# Substitutions in a minibinder against Wnt inhibitory factor 1

The target is the WIF domain of mouse Wnt inhibitory factor 1.

Target sequence: LWIDAHQARVLIGFEEDILIVSEGKMAPFTHDFRKAQQRMPAIPVNIHSMNFTWQAAGQAEYFYEFLSLRSLDKGIMADPTVNVPLLGTVPHKASVVQVGFPCLGKQDGVAAFEVNVIVMNSEGNTILRTPQNAIFFKTC

Starting binder sequence: HRYLRELERFLNEMDEEIDRRLEELRRLLRRVGRNRRLRRIIERIIEILKEIQIPIMRILWTINQIQ

Predicted complex (target, then binder):
Amino acid sequence: LWIDAHQARVLIGFEEDILIVSEGKMAPFTHDFRKAQQRMPAIPVNIHSMNFTWQAAGQAEYFYEFLSLRSLDKGIMADPTVNVPLLGTVPHKASVVQVGFPCLGKQDGVAAFEVNVIVMNSEGNTILRTPQNAIFFKTC
Amino acid sequence: HRYLRELERFLNEMDEEIDRRLEELRRLLRRVGRNRRLRRIIERIIEILKEIQIPIMRILWTINQIQ
Repeated sequence: LWIDAHQARVLIGFEEDILIVSEGKMAPFTHDFRKAQQRMPAIPVNIHSMNFTWQAAGQAEYFYEFLSLRSLDKGIMADPTVNVPLLGTVPHKASVVQVGFPCLGKQDGVAAFEVNVIVMNSEGNTILRTPQNAIFFKTC
Repeated sequence: HRYLRELERFLNEMDEEIDRRLEELRRLLRRVGRNRRLRRIIERIIEILKEIQIPIMRILWTINQIQ
């Protein structure tokens, strides 16, 4: 189980990987998320959404929940959106989640936003989560 | 420049300490169990600490965009 780091790199123009957890272990190319987040450029004006790939490996069932989809600058950008239910199962077939960044068009600037997601196993134990205070930036 | 690097270091240390305290509070929350009032107090403290981290991360992001 992982979030596709290649798409994250392509969309944000930053070649450092986001922390990825696979089968309860850190992937070998994961890096310090806190520092990567601080160095990450704002999502450019022309990128209105980003596609992430996810897949549950093996036969185990995994469940996800988006705990927060929140703009911290609601005058600039509305809350980020996802094209899947906020709670559901991680598909066993490689599938795409689209995260949207809806600029309001009223005020130009850089909006801070929060996307907070957890993944749980069939026992309800959280096996993967976005780091605390994972805040990202979108240029509108 | 040198001041901004020192501020960055200080703010990263502060954010890491808040993360450690949050982890301790989450562990305490699991042990408290059935005392609903104490659970609500701990949950509120956790929420406030997370809100404090937001401006810290905004400053850290800003510093790193200039450099």

All structures here, and all verdicts on whether a change strengthens, weakens or maintains binding, come from computation rather than measurement.

## The surface from target Q38 to Q132

Q: Binder M57 rests against target I135 and binder L60 against target Q38, both from helix 2, while M14 in helix 1 has no consistent partner. What do M14I, M57I and L60I do together?

A: The mutant is predicted to be slightly beneficial and becomes the parent, the design on which further substitutions are made. I57 touches target N133 as well as I135, I60 stays against Q38, and I14 still lacks a partner. Binder L22 now meets target Q132, while binder N64 loses its hydrogen bond to Q38. Branched side chains may fit this surface more snugly, but no single substitution can be credited.

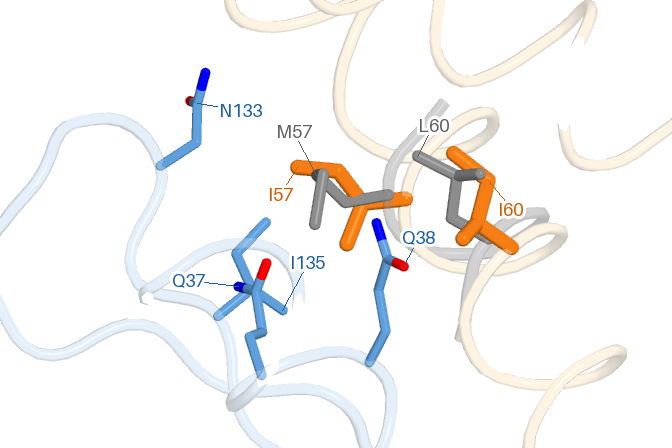
M57I and L60I near target Q37, Q38, N133 and I135, with old side chains gray, new ones orange and target residues blue. The close-ups each come from a single predicted structure, whose polar contacts are dashed; some don't hold up in repeat predictions, and the text doesn't count them.

Q: Binder N12, in helix 1, hydrogen-bonds to target Q38. What happens when N12D gives it a negative charge?

A: The substitution is predicted to be neutral, so the parent stays. D12 keeps the bond to Q38 and adds salt bridges to target R34 and K35, plus a backbone hydrogen bond to R34. Among other shifts, binder D19 loses its own bridge to R34, so gains and losses may cancel.

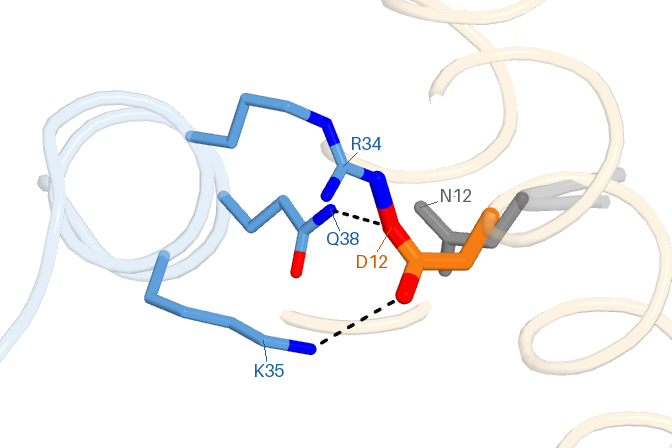
N12D beside target R34, K35 and Q38.

Q: In helix 2, binder I57 lies against target N133 and I135, N64 touches target Q38, and Q65 hydrogen-bonds to the target backbone at Q38 and M40. How does the combination I57W, N64H and Q65W fare?

A: It is computed to be strongly unfavorable and is dropped. The binder can no longer be placed reliably, so its new contacts are unknown. The added rings may crowd the interface, though their separate effects cannot be told apart.

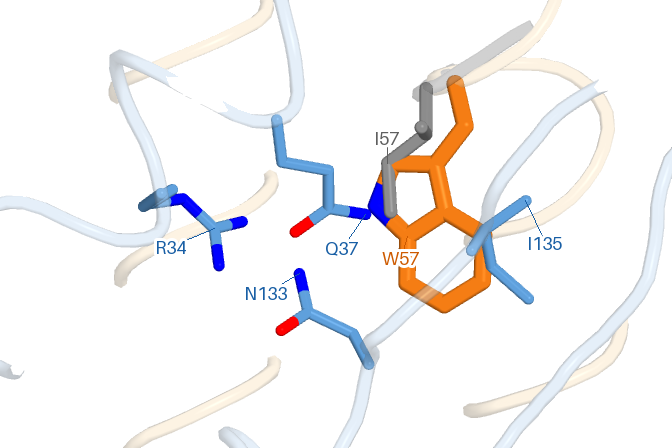
I57W with target R34, Q37, N133 and I135.

Q: In helix 1, binder E8 only grazes target Q38, and L22 leans on target Q132. What comes of E8D with L22I?

A: Predicted binding is essentially unchanged, and the parent is retained. D8 still grazes Q38, and I22 still meets Q132, now joined by binder D19. Both substitutions preserve the chemistry of their positions, which may be why so little changes.

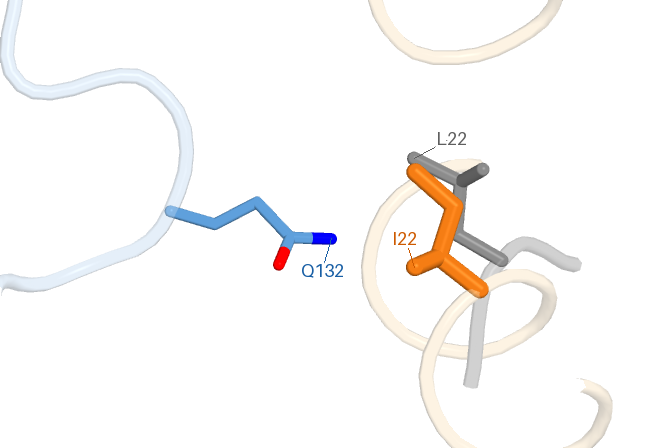
L22I next to target Q132.

Q: Binder Q65 hydrogen-bonds to the backbone of target Q38 and M40. What if Q65M makes its side chain nonpolar?

A: This is predicted to be neutral and is not carried forward. M65 gives up those bonds and settles against target R39 and P41, while binder W61 loses touch with Q38. Nonpolar contact seems to make up for the lost bonds.

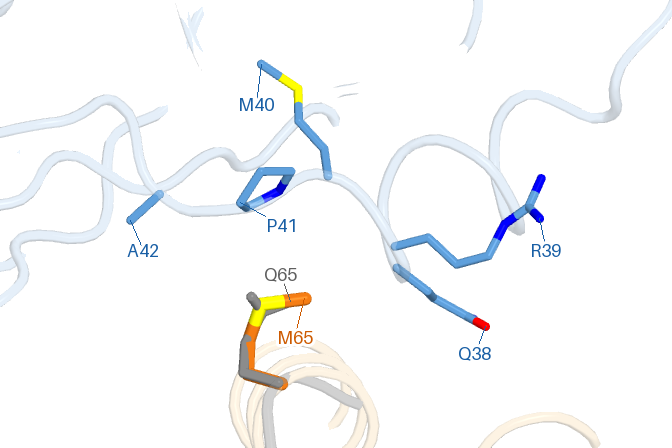
Q65M among target Q38, R39, M40, P41 and A42.

## Helix 2, opposite target I135 and F137

Q: Binder R58 forms a salt bridge with target D73 and a hydrogen bond to the backbone of target L72. Binder I57 touches N133 and I135, and Q65 bonds to the target backbone. What is the effect of I57Y, R58V and Q65E?

A: The mutant is predicted to diminish binding greatly and is discarded. No dependable bound structure emerges. A bulky ring at 57 and the loss of the positive charge facing D73 are both plausible causes, but neither is isolated.

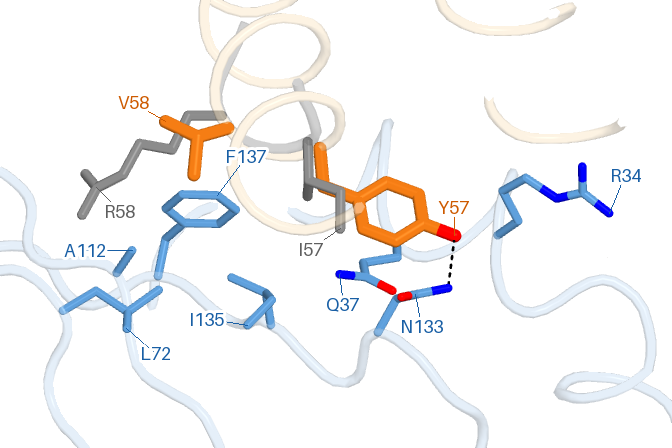
I57Y and R58V with target R34, Q37, L72, A112, N133, I135 and F137.

Q: Binder W61 nestles against target Q38, A42, V110 and F137 and hydrogen-bonds to the backbone of M40. What does W61G do?

A: This substitution alone is predicted to be severely deleterious, leaving no trustworthy model of the complex, and the parent keeps W61. Tryptophan offers a broad nonpolar face together with a hydrogen-bond donor. Glycine probably leaves that target patch uncovered and may also destabilize the helix.

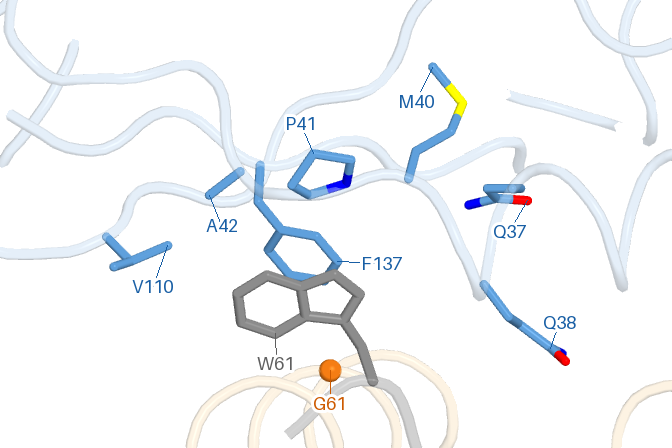
W61G with target Q38, M40, A42, V110 and F137.

Q: Binder I57 contacts target N133 and I135, N64 contacts Q38, and Q65 reaches the backbone of Q38 and M40. What about I57H, N64R and Q65Y?

A: The computed result is highly unfavorable, and the parent stands. The binder's placement is too uncertain for contacts to be read. Like the mutants carrying I57W and I57Y, this one puts a ring at 57, which suggests limited room there. However, each also alters Q65 and another residue.

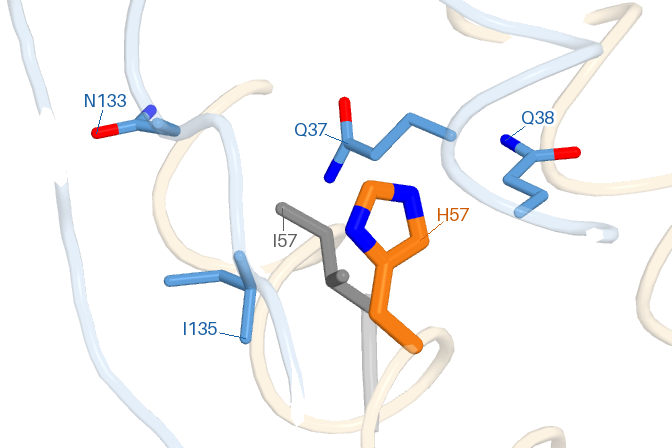
I57H near target Q37, Q38, N133 and I135.

## Around target R34

Q: In helix 1, binder D15 forms a salt bridge with target R34, and E8 brushes target Q38. How do E8D and D15S affect the design?

A: The pair is predicted to boost binding, and the mutant becomes the parent. D8 has no lasting contact, and S15 only skims R34. Binder K50 gains a backbone hydrogen bond to target N133, while binder I54 loses contact with target L72. These contacts do not readily explain the gain. E8D was part of a neutral mutant earlier, which hints at D15S without isolating it.

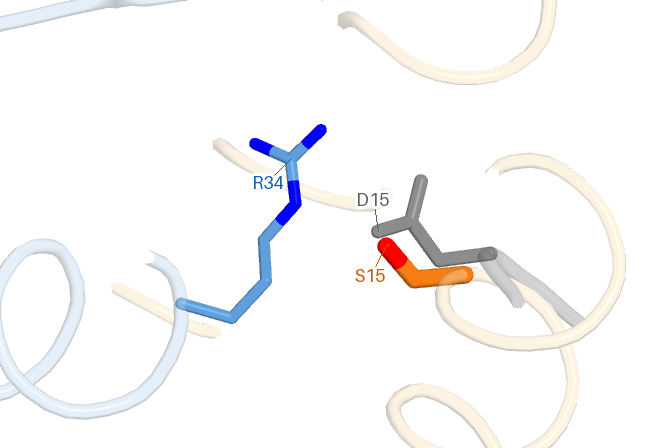
D15S beside target R34.

Q: In this parent, binder L22 touches target Q132 and I57 touches target N133. What follows from L22I with I57L?

A: The combination is computed to be neutral and is not adopted. I22 stays on Q132, and L57 reaches target R34, N133 and I135. Binder D19 gains hydrogen bonds to Q132, but binder I54 trades I135 for N133, and Q65 loses its bond to Q38. Leucine appears to fit at 57, redistributing contacts with no net benefit.

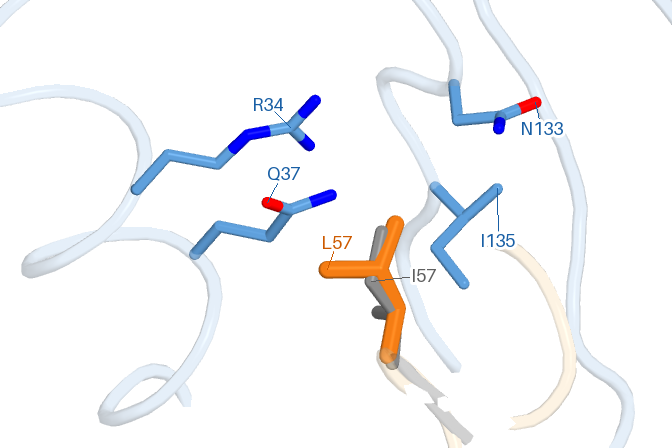
I57L with target R34, Q37, N133 and I135.

## Helix 2, from target N133 to D73

Q: Binder K50 makes a backbone hydrogen bond to target N133, R58 pairs with target D73, and N64 rests on target Q38. How does a mutant with K50Y, R58I and N64H compare?

A: It is predicted to be strongly deleterious and is set aside. Y50 lies against target E114, Q132 and N133, hydrogen-bonding to E114 and N133. I58 meets target A112 and F137, and H64 bonds to Q38 and R39. However, the D73 salt bridge disappears, along with the bonds from binder Q65 to the target backbone and the contact of binder I54 with I135. These losses may outweigh the additions.

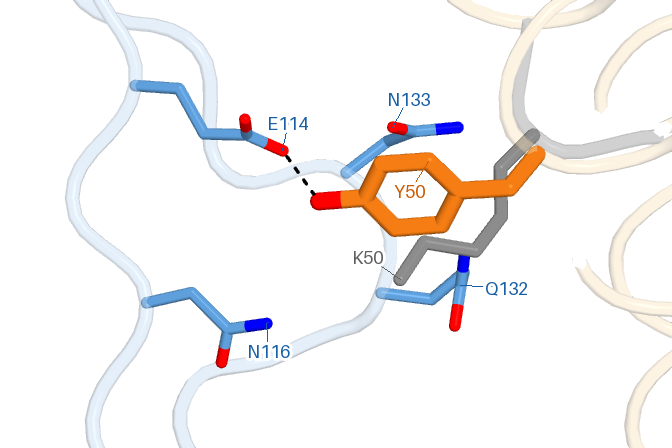
K50Y with target E114, N116, Q132 and N133.

Q: Binder R58 forms its salt bridge with target D73. What happens with R58K alone?

A: Binding is predicted to be preserved, and the parent keeps arginine. K58 maintains the bridge and also touches target F137. Elsewhere, binder E23 pairs with target R129, while binder E16 and R30 approach like charges at target D32 and R129. Since both mutants with an uncharged residue at 58 fare badly, the positive charge may be what matters.

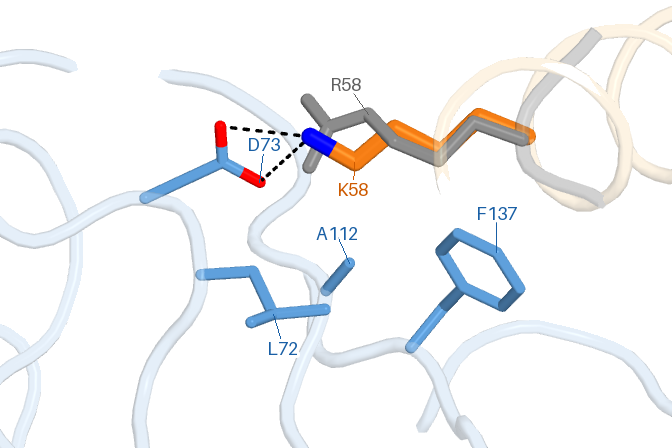
R58K near target L72, D73, A112 and F137.

## Along helix 1

Q: Binder N12 hydrogen-bonds to target Q38. What does the shorter side chain of N12S change?

A: The predicted effect is neutral, so N12 remains. S12 hardly reaches Q38, which suggests that this hydrogen bond contributes little, as is common when water can take a partner's place.

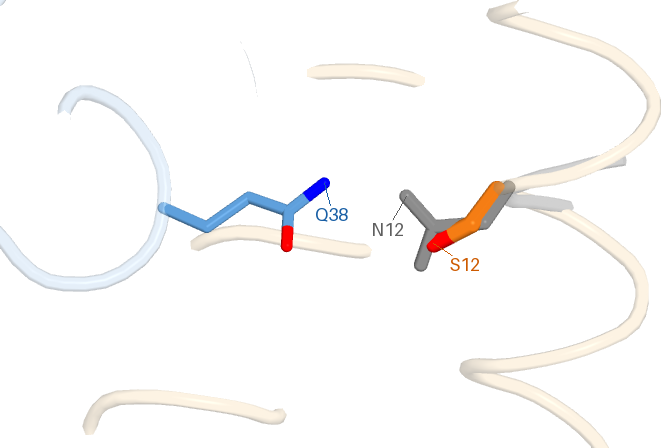
N12S beside target Q38.

Q: Binder L22 sits against target Q132. What does L22I do by itself?

A: It is computed to be slightly favorable and is kept. I22 touches the same residue, so the contacts offer no clear explanation. A subtly better fit is possible, though no gain showed when L22I accompanied E8D or I57L.

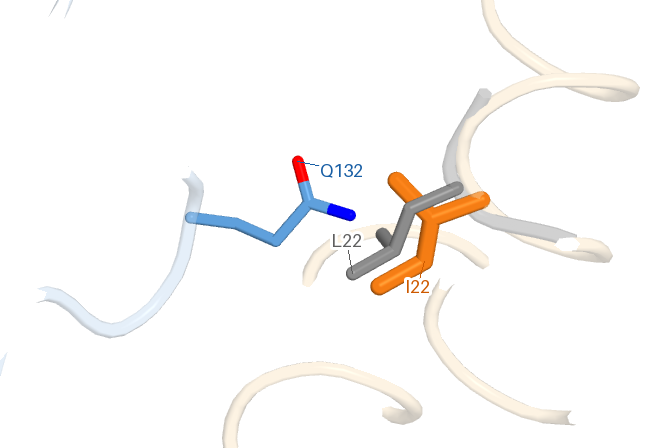
L22I against target Q132.

## The whole interface

The best design carries E8D, M14I, D15S, L22I, M57I and L60I. It is predicted to bind far better than the starting design, with moderate confidence in the modelled interface.

Final binder sequence: HRYLRELDRFLNEISEEIDRRIEELRRLLRRVGRNRRLRRIIERIIEILKEIQIPIIRIIWTINQIQ

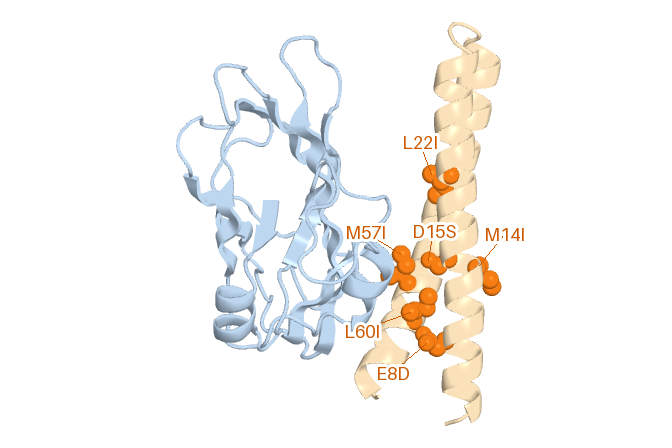
The final complex, with the target pale blue, the binder pale orange and side chains that differ from the start as orange spheres.

The predictions favor an interface carried by binder helix 2. The clearest preference is for tryptophan at 61, covering target A42, V110 and F137. Position 58 appears to need a positive charge, arginine or lysine, facing target D73. Aliphatic side chains suit 54, 57 and 60, opposite target I135, N133 and Q38, and position 65 accepts glutamine or methionine. Binder E51 pairs with target R70, and Q53 bonds to R34 and N133, though neither is varied here.

Binder helix 1 is more tolerant. D19 supplies the salt bridge to target R34, isoleucine is slightly preferred at 22, and serine at 15 is favored in company with aspartate at 8. Position 12 accepts asparagine, aspartate or serine.

The predictions argue against removing the W61 side chain and, less certainly because the substitutions come in groups, against rings at 57, nonpolar residues at 58, and histidine or arginine at 64. Extra contacts alone are a poor guide to predicted binding, since they often come at the expense of existing ones.